# Designing an antibody Fv against a Bacillota anti-sigma factor

The target is an anti-sigma regulatory factor, a serine/threonine protein kinase from Bacillota.

Target sequence: MEAVEKTFVASLEEIPNIVGFVSETAAAMGVHPKRLMHIELAVEEAVANICSYAYEIPPGEVTVKIAQESTMVRIEMSDTGVPFDPLAMETPDIKSELEKRQVGGLGIFLIRRMLDEVHYSRIGERNILSLAVHYGEK

Starting antibody, with VH and VL each numbered sequentially: VH: EVQLVESGGGLVKPGGSLKLSCAASGFTSNYVLSSWVRQTPEKRLEWVAMILDDGSNKYYPDSVKGRFTISRDNAKNTLYLQMSSLRSEDTAMYYCARLNLETLGFYWGQGTLVTVSA VL: DIQMTQSPASQSASLGESVTITCLASQTIRKFLAWYQQKPGKSPQLLIYAANMLADGVPSRFSGSGSGTKFSFKISSLQAEDFVSYYCQQMYGVRVTFGGGTKLEIK

Structure prediction before any mutation:
Amino acid sequence: MEAVEKTFVASLEEIPNIVGFVSETAAAMGVHPKRLMHIELAVEEAVANICSYAYEIPPGEVTVKIAQESTMVRIEMSDTGVPFDPLAMETPDIKSELEKRQVGGLGIFLIRRMLDEVHYSRIGERNILSLAVHYGEK
Amino acid sequence: EVQLVESGGGLVKPGGSLKLSCAASGFTSNYVLSSWVRQTPEKRLEWVAMILDDGSNKYYPDSVKGRFTISRDNAKNTLYLQMSSLRSEDTAMYYCARLNLETLGFYWGQGTLVTVSA
Amino acid sequence: DIQMTQSPASQSASLGESVTITCLASQTIRKFLAWYQQKPGKSPQLLIYAANMLADGVPSRFSGSGSGTKFSFKISSLQAEDFVSYYCQQMYGVRVTFGGGTKLEIK
Repeated sequence: MEAVEKTFVASLEEIPNIVGFVSETAAAMGVHPKRLMHIELAVEEAVANICSYAYEIPPGEVTVKIAQESTMVRIEMSDTGVPFDPLAMETPDIKSELEKRQVGGLGIFLIRRMLDEVHYSRIGERNILSLAVHYGEK
Repeated sequence: EVQLVESGGGLVKPGGSLKLSCAASGFTSNYVLSSWVRQTPEKRLEWVAMILDDGSNKYYPDSVKGRFTISRDNAKNTLYLQMSSLRSEDTAMYYCARLNLETLGFYWGQGTLVTVSA
Repeated sequence: DIQMTQSPASQSASLGESVTITCLASQTIRKFLAWYQQKPGKSPQLLIYAANMLADGVPSRFSGSGSGTKFSFKISSLQAEDFVSYYCQQMYGVRVTFGGGTKLEIK
């Protein structure tokens, strides 16, 4: 199992570089072009959330690790910011007036359905968002 | 051959009710979001209801909240819109639409016309 | 709600010309934007998804670009069948919204 890892400044202007790194690396590992589009959308959203919410005193860093597994490619994005679960921003229950005014929840909802695996964990002082897609044909 | 077929439209007086249906056929399992969207006589497009794949999360714009209810019957692959307290401004062509997860775009039915007038 | 401001509302052009239609979002929608074509008497049909991805079967003279709040839709080398209406739609917010539409008319 090969893994590629790179650390970036967690800033909005770095997003194109991070997306490019992930997309090129995933393509080299055999991910289908249509799945690359899904990965790019997911990574952009995830990094934007880290830039917006993980660090009270920006900029911080985001570390991106991409690895081949037996049937899929896994992308892990980690930061050392405050605990922040971007998956909790999925569309919530409509009972609350505050929930009616939430911003951007459909983006995460769609990303979560487009990828084969999406999960968040907090390990030590690191937030880790893990994404995975099957490679090869579709 | 993917199809969405709306039905239940017609002429109704203000204050009346209608229930729209949308039967789906030929769809793959890759849709997770369904919507009703209307097109007014002025050609404006306005969503009026949305339901997520779990069936419990439903959303409405303020213009129809409390008057319209979206629901779905997964066994029949059918989407519904219950409309009540209809007003003349509800006159529109009503489309059902389903999100294609592969394209992140909606596939639209043919529409059913609802006319609200005295 | 996320407001989508589409311009122009109407546009005249000649066969073979190019036109550009713009949509502005009141807040970032990343790339969660679609463009639809609507012929008279028909339902909207998807042309562009994810801001810049061409839907299957759509001619290459159609293109889209943009991210964040500003998006463009371009038709190159206009054909007779292109003189119809076009709409953008955001689906980043739970409450999806549409641009006001653009009617393209032949000069």

All structures and shifts in binding described here come from computation, not experiment.

Round 1. The replacements are VH leucine 33 to tryptophan, VH leucine 104 to valine and VL alanine 50 to methionine. On the target, the first leucine touches Leu106, the second Leu110 and Met114, and the alanine Met37. Predicted affinity decreases sharply, and the starting design remains the incumbent, or best so far. The tryptophan adds contact with target Phe109 and Leu110, but the valine only grazes Met114, and VL Tyr92 loses its hydrogen bond to target Glu45. The added bulk may displace neighboring contacts.

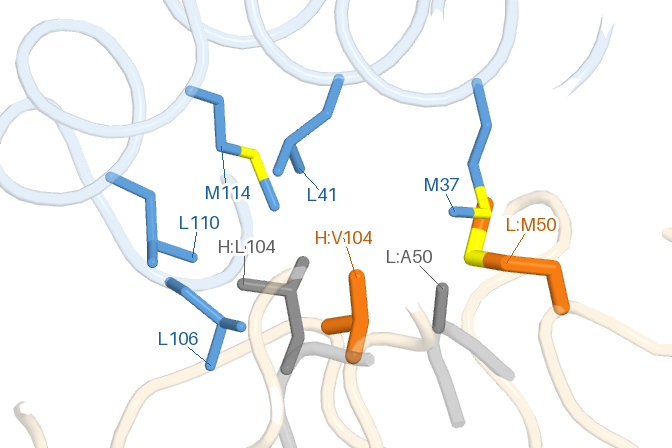
VH leucine 104 to valine and VL alanine 50 to methionine near target Met37, Leu110 and Met114, with old side chains gray, new ones orange and target residues blue. Here and below, any dashes link polar atoms that lie close in one sampled model; the text goes by what most predictions agree on, which may be fewer bonds.

Round 2. VL changes lysine 31 to proline, aspartate 56 to asparagine and glycine 93 to threonine. The lysine rests on target Leu41, while the other two make only faint contacts. The variant is inferior by the score. The proline still meets Leu41, but the asparagine sits clear of the target and VL Phe32 loses target Leu110. Proline's constrained backbone may disturb the adjacent phenylalanine.

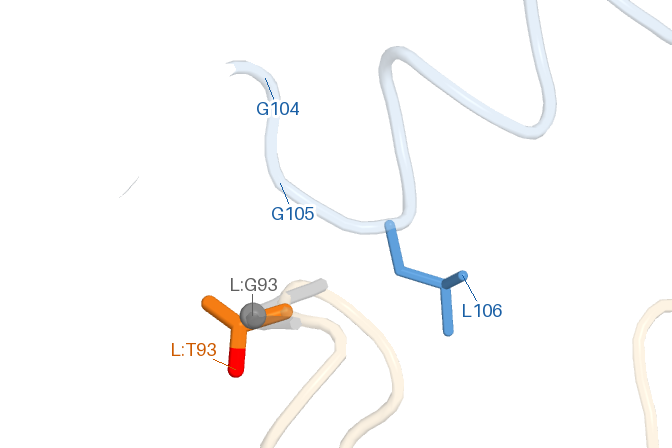
VL glycine 93 to threonine beside target Gly104, Gly105 and Leu106.

Round 3. This round combines VH glutamate 102 to tryptophan, VH leucine 104 to tyrosine and VL phenylalanine 32 to methionine. The glutamate forms a salt bridge with target Lys34, and the leucine and phenylalanine share target Leu110. Predicted affinity is lower. The new rings find contacts, including target His38 and Leu41, but the salt bridge disappears and the methionine only brushes Leu41. The new packing apparently cannot repay those losses.

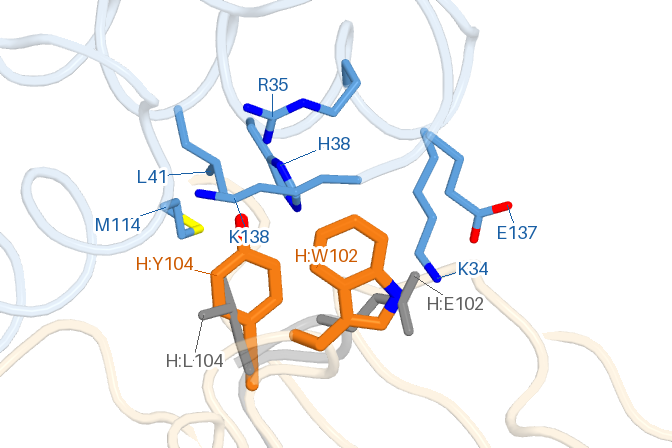
VH glutamate 102 to tryptophan and leucine 104 to tyrosine among target Lys34, His38, Leu41 and Met114.

Round 4. Next come VH tyrosine 31 to asparagine, VH aspartate 54 to glutamate and VL methionine 91 to leucine. Only the methionine reaches the target, lightly, at Leu106 and Leu110. Predicted affinity increases, and all three replacements enter the incumbent. VL Leu91 settles against both target leucines, while the two VH positions still lack stable contacts. A branched side chain may fit this hydrophobic patch better, though its effect is not isolated.

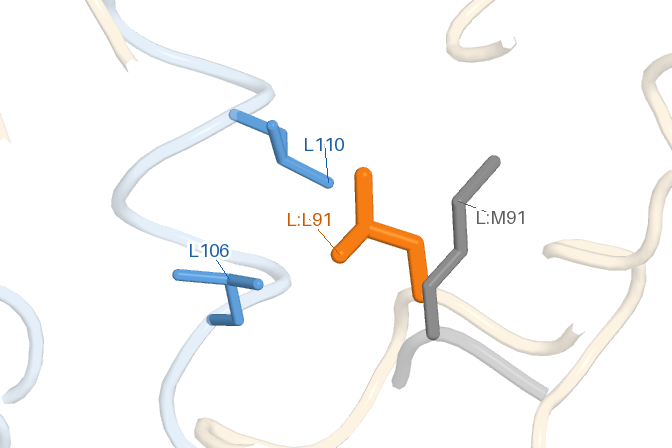
VL methionine 91 to leucine with target Leu106 and Leu110.

Round 5. The variant carries VH asparagine 57 to alanine, VH leucine 104 to phenylalanine and VL tyrosine 92 to glycine. The asparagine skims target Ile94, and the leucine meets target Leu110 and Met114. The tyrosine hydrogen-bonds to target Glu45 and, backbone to backbone, to Leu106. Predicted affinity is far lower. Although the phenylalanine spreads across target Met37, His38, Leu41 and Met114, the glycine keeps neither hydrogen bond. Removing the tyrosine probably costs an anchor and loosens its loop.

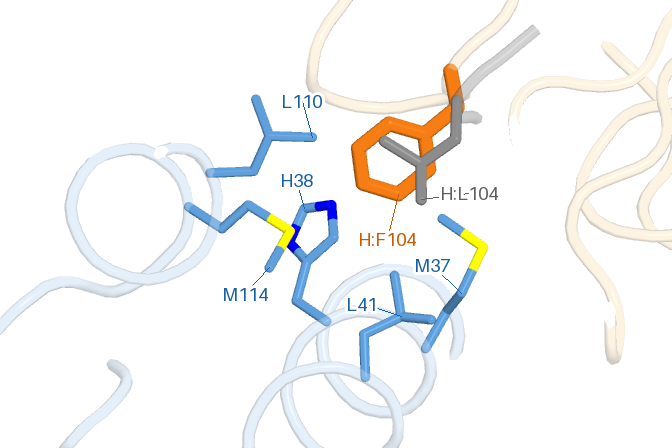
VH leucine 104 to phenylalanine amid target Met37, His38, Leu41 and Met114.

Round 6. VL takes isoleucine 29 to valine, methionine 53 to arginine, glycine 93 to threonine and valine 96 to isoleucine. The methionine lies against target Met37, the glycine grazes target Gly104 and Leu106, and the others have no stable partner. This design is superior by the score and becomes the incumbent. The arginine keeps Met37 and adds a salt bridge to target Glu40, while the threonine meets target Val103 and Gly104. Arginine's hydrocarbon stem and charged tip plausibly suit a nonpolar spot beside an acid, although the credit may be shared.

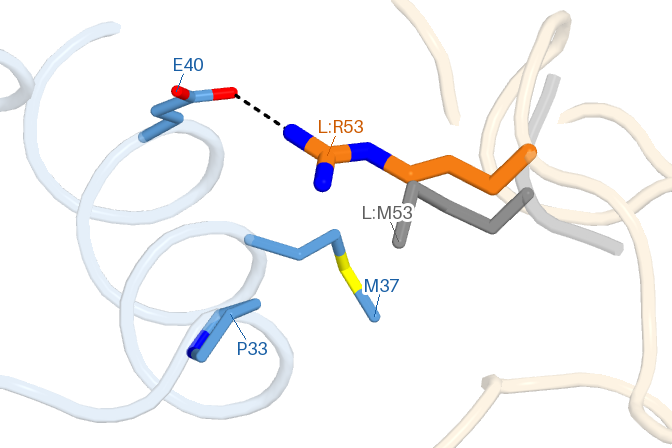
VL methionine 53 to arginine near target Pro33, Met37 and Glu40.

Round 7. Two VH side chains shrink, leucine 33 to glycine and leucine 104 to valine. The former touches target Leu106, the latter target Leu110 and Met114. Predicted affinity is higher, so both replacements are carried forward. The antibody shifts on the target: the glycine makes no lasting contact, the valine moves to Met37 and Leu41, and VH Leu99 reaches target Leu110. The same valine accompanied bulkier replacements in round 1, which suggests that context matters and that the extra room here permits better seating.

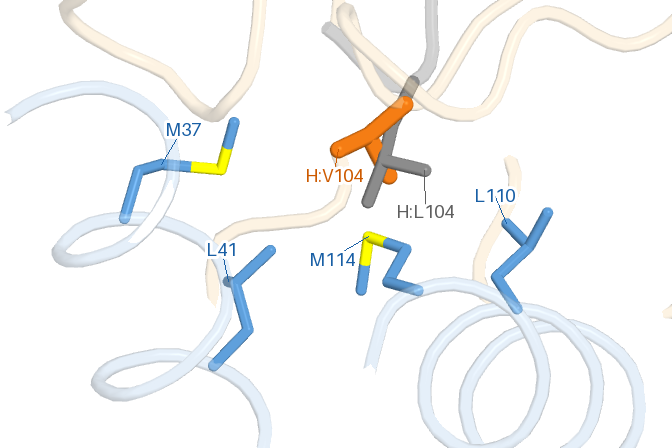
VH leucine 104 to valine with target Met37, Leu41, Leu110 and Met114.

Round 8. VH leucine 101 to proline is paired with VL arginine 30 to leucine. The VH leucine lies on target Arg113 and Met114 and makes a backbone hydrogen bond to His38, while the arginine forms a salt bridge with target Glu45. Predicted affinity decreases greatly. Both new residues still pack against the target, but the hydrogen bond and salt bridge are gone, as is the bond from VL Tyr92 to Glu45. Nonpolar contact seems a poor substitute for these polar links.

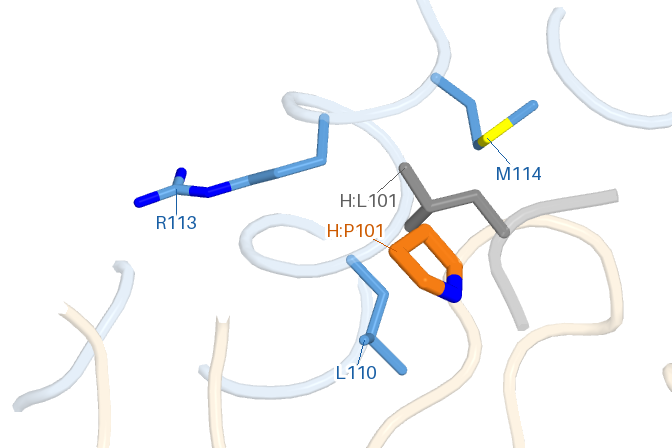
VH leucine 101 to proline beside target Leu110, Arg113 and Met114.

Round 9. The VL replacements are glutamine 27 to leucine, tyrosine 49 to isoleucine and threonine 93 to methionine. The old residues touch target Arg101 (faintly), Met37 and Gln102, respectively. Predicted affinity is essentially unchanged, and the incumbent stays. The isoleucine preserves the Met37 contact, while the leucine and methionine engage little or nothing. An aromatic ring appears unnecessary at VL 49.

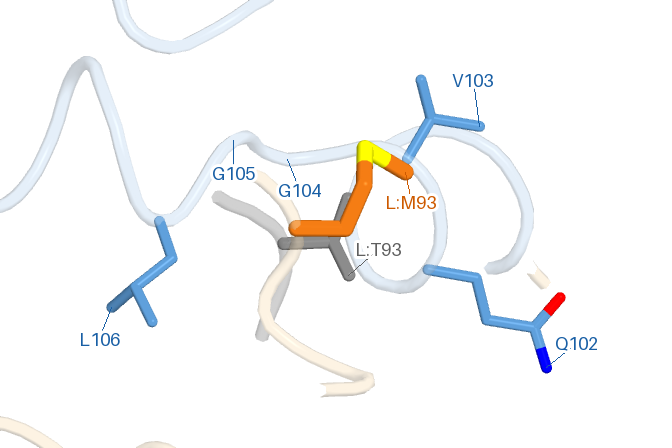
VL threonine 93 to methionine along target Gln102 through Leu106.

Round 10. VH leucine 101 to isoleucine joins VL lysine 31 to arginine, tyrosine 49 to lysine and arginine 53 to glutamate. On the target, the leucine engages His38, Arg113 and Met114, the lysine skims Leu41 and Glu44, the tyrosine touches Met37, and the arginine pairs with Glu40. By the score, the variant is about level with the incumbent, which is retained. The isoleucine keeps the leucine's contacts. VL Glu53 puts a like charge near Glu40, but VL Arg31 takes over the salt bridge, perhaps offsetting the repulsion.

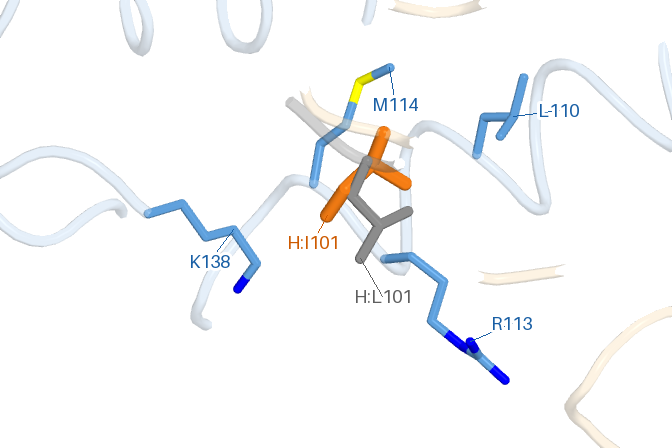
VH leucine 101 to isoleucine near target Arg113, Met114 and Lys138.

Round 11. VL changes tyrosine 92 to asparagine and valine 94 to leucine. The tyrosine bonds to target Glu45 and the backbone of Leu106 and Gly107, and the valine touches Leu106. The result is far inferior by the score. The leucine keeps its predecessor's contact and adds target Pro92, but the asparagine holds only a backbone bond to target Gly105. It is probably too short to span the gap to Glu45.

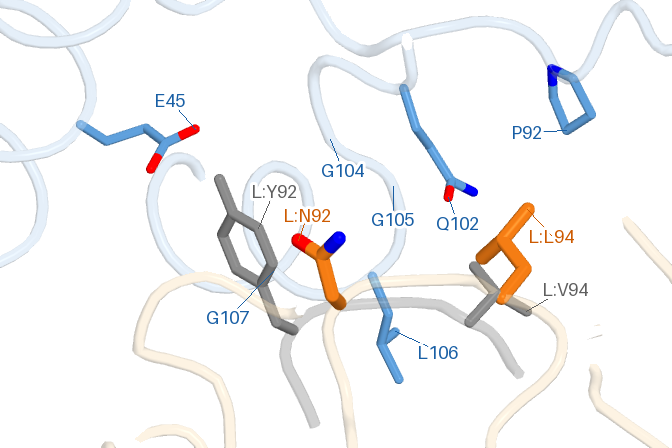
VL tyrosine 92 to asparagine and valine 94 to leucine with target Glu45, Pro92, Gly105 and Leu106.

Round 12. VH valine 32 to tyrosine accompanies VL glutamine 27 to glutamate, arginine 30 to histidine and tyrosine 92 to glutamine. The valine contacts target Phe109 and Arg113, the glutamine grazes target Arg101, and the arginine and tyrosine converge on target Glu45. Predicted affinity decreases. VH Tyr32 keeps the valine's partners, and VL His30 and Gln92 both hydrogen-bond to Glu45. Those bonds may not make up for the missing salt bridge and ring packing.

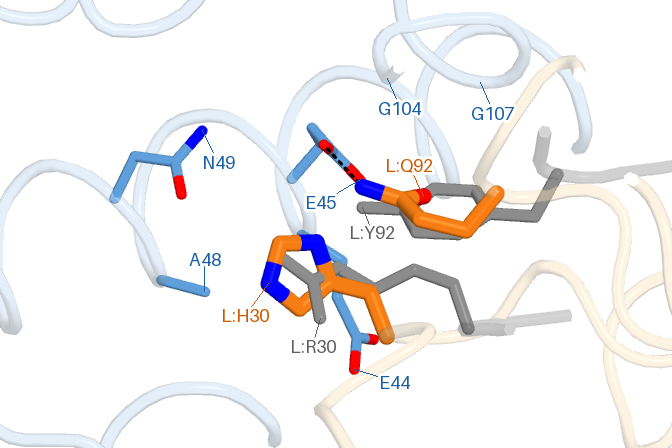
VL tyrosine 92 to glutamine and arginine 30 to histidine around target Glu44, Glu45, Ala48 and Gly107.

Round 13. Here VL takes phenylalanine 32 to glycine and threonine 93 to glutamate. The ring sits among target Leu41, Gly107, Leu110 and Ile111, and the threonine against target Gln102. Predicted affinity is much lower. The glycine keeps none of the ring's contacts, and the glutamate only brushes the target. Leaving that hydrophobic surface unfilled is the likeliest cost, though the added charge could contribute.

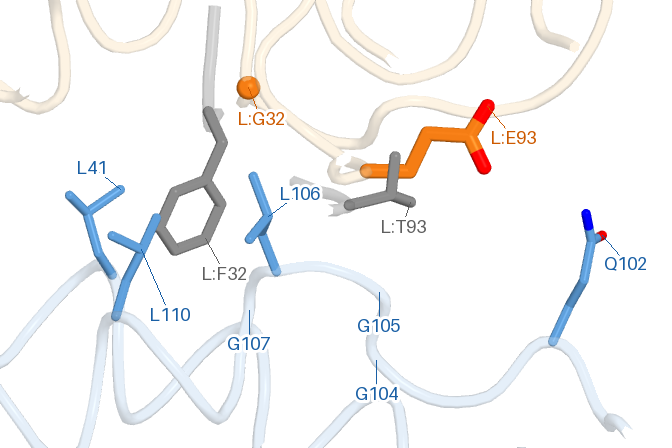
VL phenylalanine 32 to glycine and threonine 93 to glutamate near target Leu41, Gln102, Gly107 and Leu110.

Round 14. The replacements are VH leucine 101 to threonine, VL phenylalanine 32 to leucine and VL tyrosine 92 to methionine. The old residues' target partners include Met114, Leu110 and Glu45, respectively. This variant proves inferior by the score. The threonine makes only glancing contacts, the new leucine misses target Leu110 and Ile111, and the methionine keeps the backbone bonds but loses Glu45. Each seems to do only part of its predecessor's job.

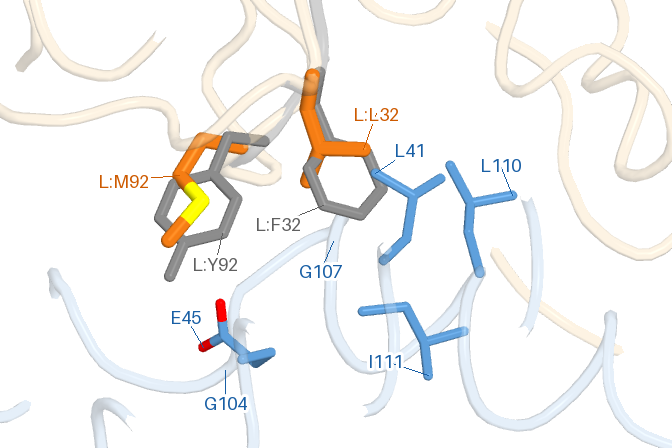
VL tyrosine 92 to methionine and phenylalanine 32 to leucine among target Leu41, Glu45, Leu110 and Ile111.

Round 15. VH glycine 55 to glutamate and asparagine 100 to glutamate come with VL threonine 93 to serine and valine 94 to isoleucine. The VH pair has no stable contacts, while the VL pair touches target Gln102 and Leu106. Predicted affinity holds about steady, leaving the incumbent in place. The glutamates stay unengaged, the serine meets target Val103 and the isoleucine keeps Leu106. Conservative changes at these VL positions appear tolerated.

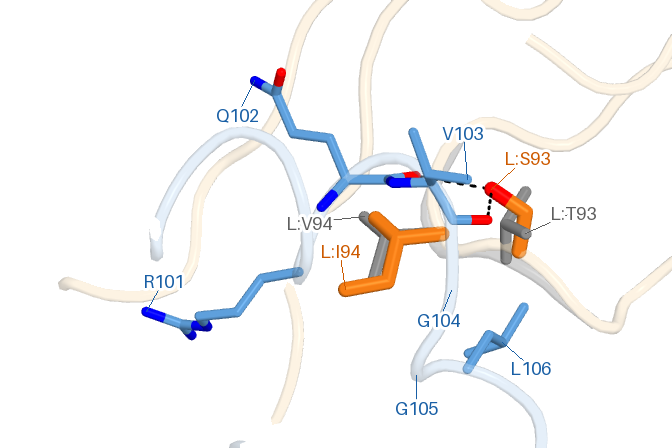
VL valine 94 to isoleucine and threonine 93 to serine along target Arg101 through Leu106.

Round 16. VH changes aspartate 53 to glutamate and glutamate 102 to alanine, and VL changes valine 94 to serine and arginine 95 to valine. On the target, the aspartate forms a salt bridge with Arg113, the glutamate skims Met37 and His38, and the valine touches Leu106. The arginine has no regular partner. There is little change in predicted affinity, and the incumbent stands. VH Glu53 disengages, but neighboring VH Glu54 picks up the bridge to Arg113, which probably cushions the loss.

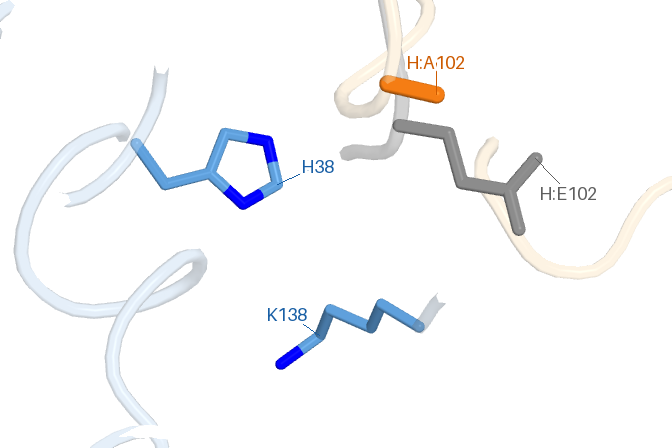
VH glutamate 102 to alanine beside target His38 and Lys138.

Round 17. VH leucine 52 to glycine is combined with VL arginine 30 to alanine, leucine 91 to glutamine and arginine 95 to methionine. VH Leu52 rests on target Phe109 and VL Arg30 pairs with target Glu45, while the other two make little or no contact. Predicted affinity decreases steeply. The glutamine meets target Leu106, but the glycine leaves Phe109 and the alanine cannot form a salt bridge. The lost charge is a plausible cause, as in rounds 8 and 12, though it never changes alone.

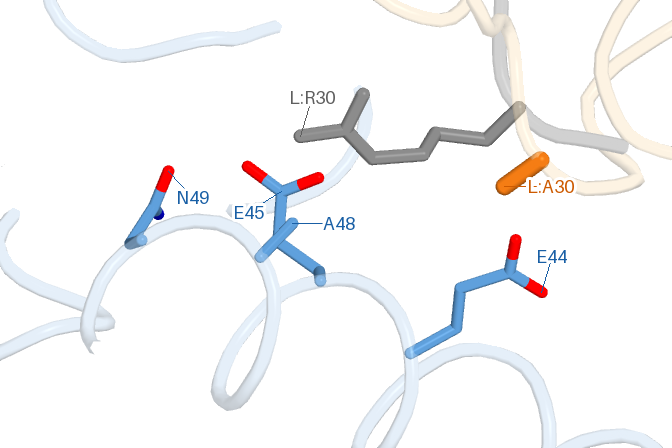
VL arginine 30 to alanine near target Glu44, Glu45, Ala48 and Asn49.

The best design overall is the incumbent from round 7, with far higher predicted affinity than the start. It carries VH Asn31, Gly33, Glu54 and Val104, and VL Val29, Arg53, Leu91, Thr93 and Ile96.

Final sequence: VH: EVQLVESGGGLVKPGGSLKLSCAASGFTSNNVGSSWVRQTPEKRLEWVAMILDEGSNKYYPDSVKGRFTISRDNAKNTLYLQMSSLRSEDTAMYYCARLNLETVGFYWGQGTLVTVSA VL: DIQMTQSPASQSASLGESVTITCLASQTVRKFLAWYQQKPGKSPQLLIYAANRLADGVPSRFSGSGSGTKFSFKISSLQAEDFVSYYCQQLYTVRITFGGGTKLEIK

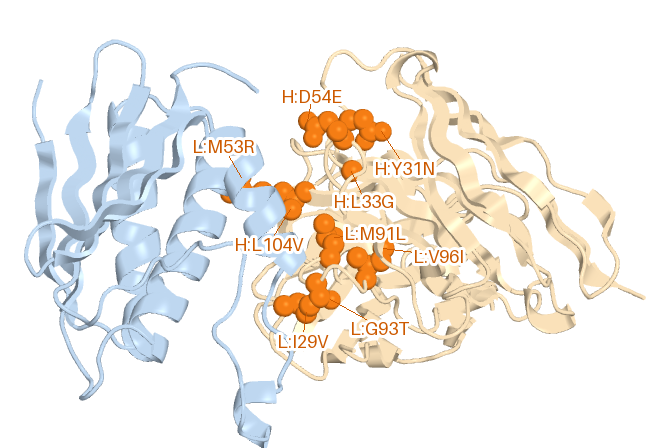
The final complex, with the target pale blue, the antibody pale orange and side chains that differ from the start as orange spheres.

The predictions favor a binder that covers the hydrophobic face of the target's helices and pairs with the charges around it. Three VL residues appear to carry the interface: a positive Arg30 for target Glu45, an aromatic Phe32 for target Leu41, Leu110 and Ile111, and Tyr92, which links target Glu45 to the backbone of Leu106 and Gly107. Every variant altering one of them has lower predicted affinity, although each also carries other replacements.

Around that core, the models favor leucine or isoleucine at VH 101 against target Met114, an acid at VH 53 or 54 for target Arg113, and an arginine at VL 53 or 31 for target Glu40. Small side chains at VH 33 and 104 are favored as a pair, while VL 49, 93 and 94 accept some variety. The predictions argue against large rings at VH 33 or 104, and against giving up the VL aromatics or the polar links to target Glu45 for more nonpolar contact.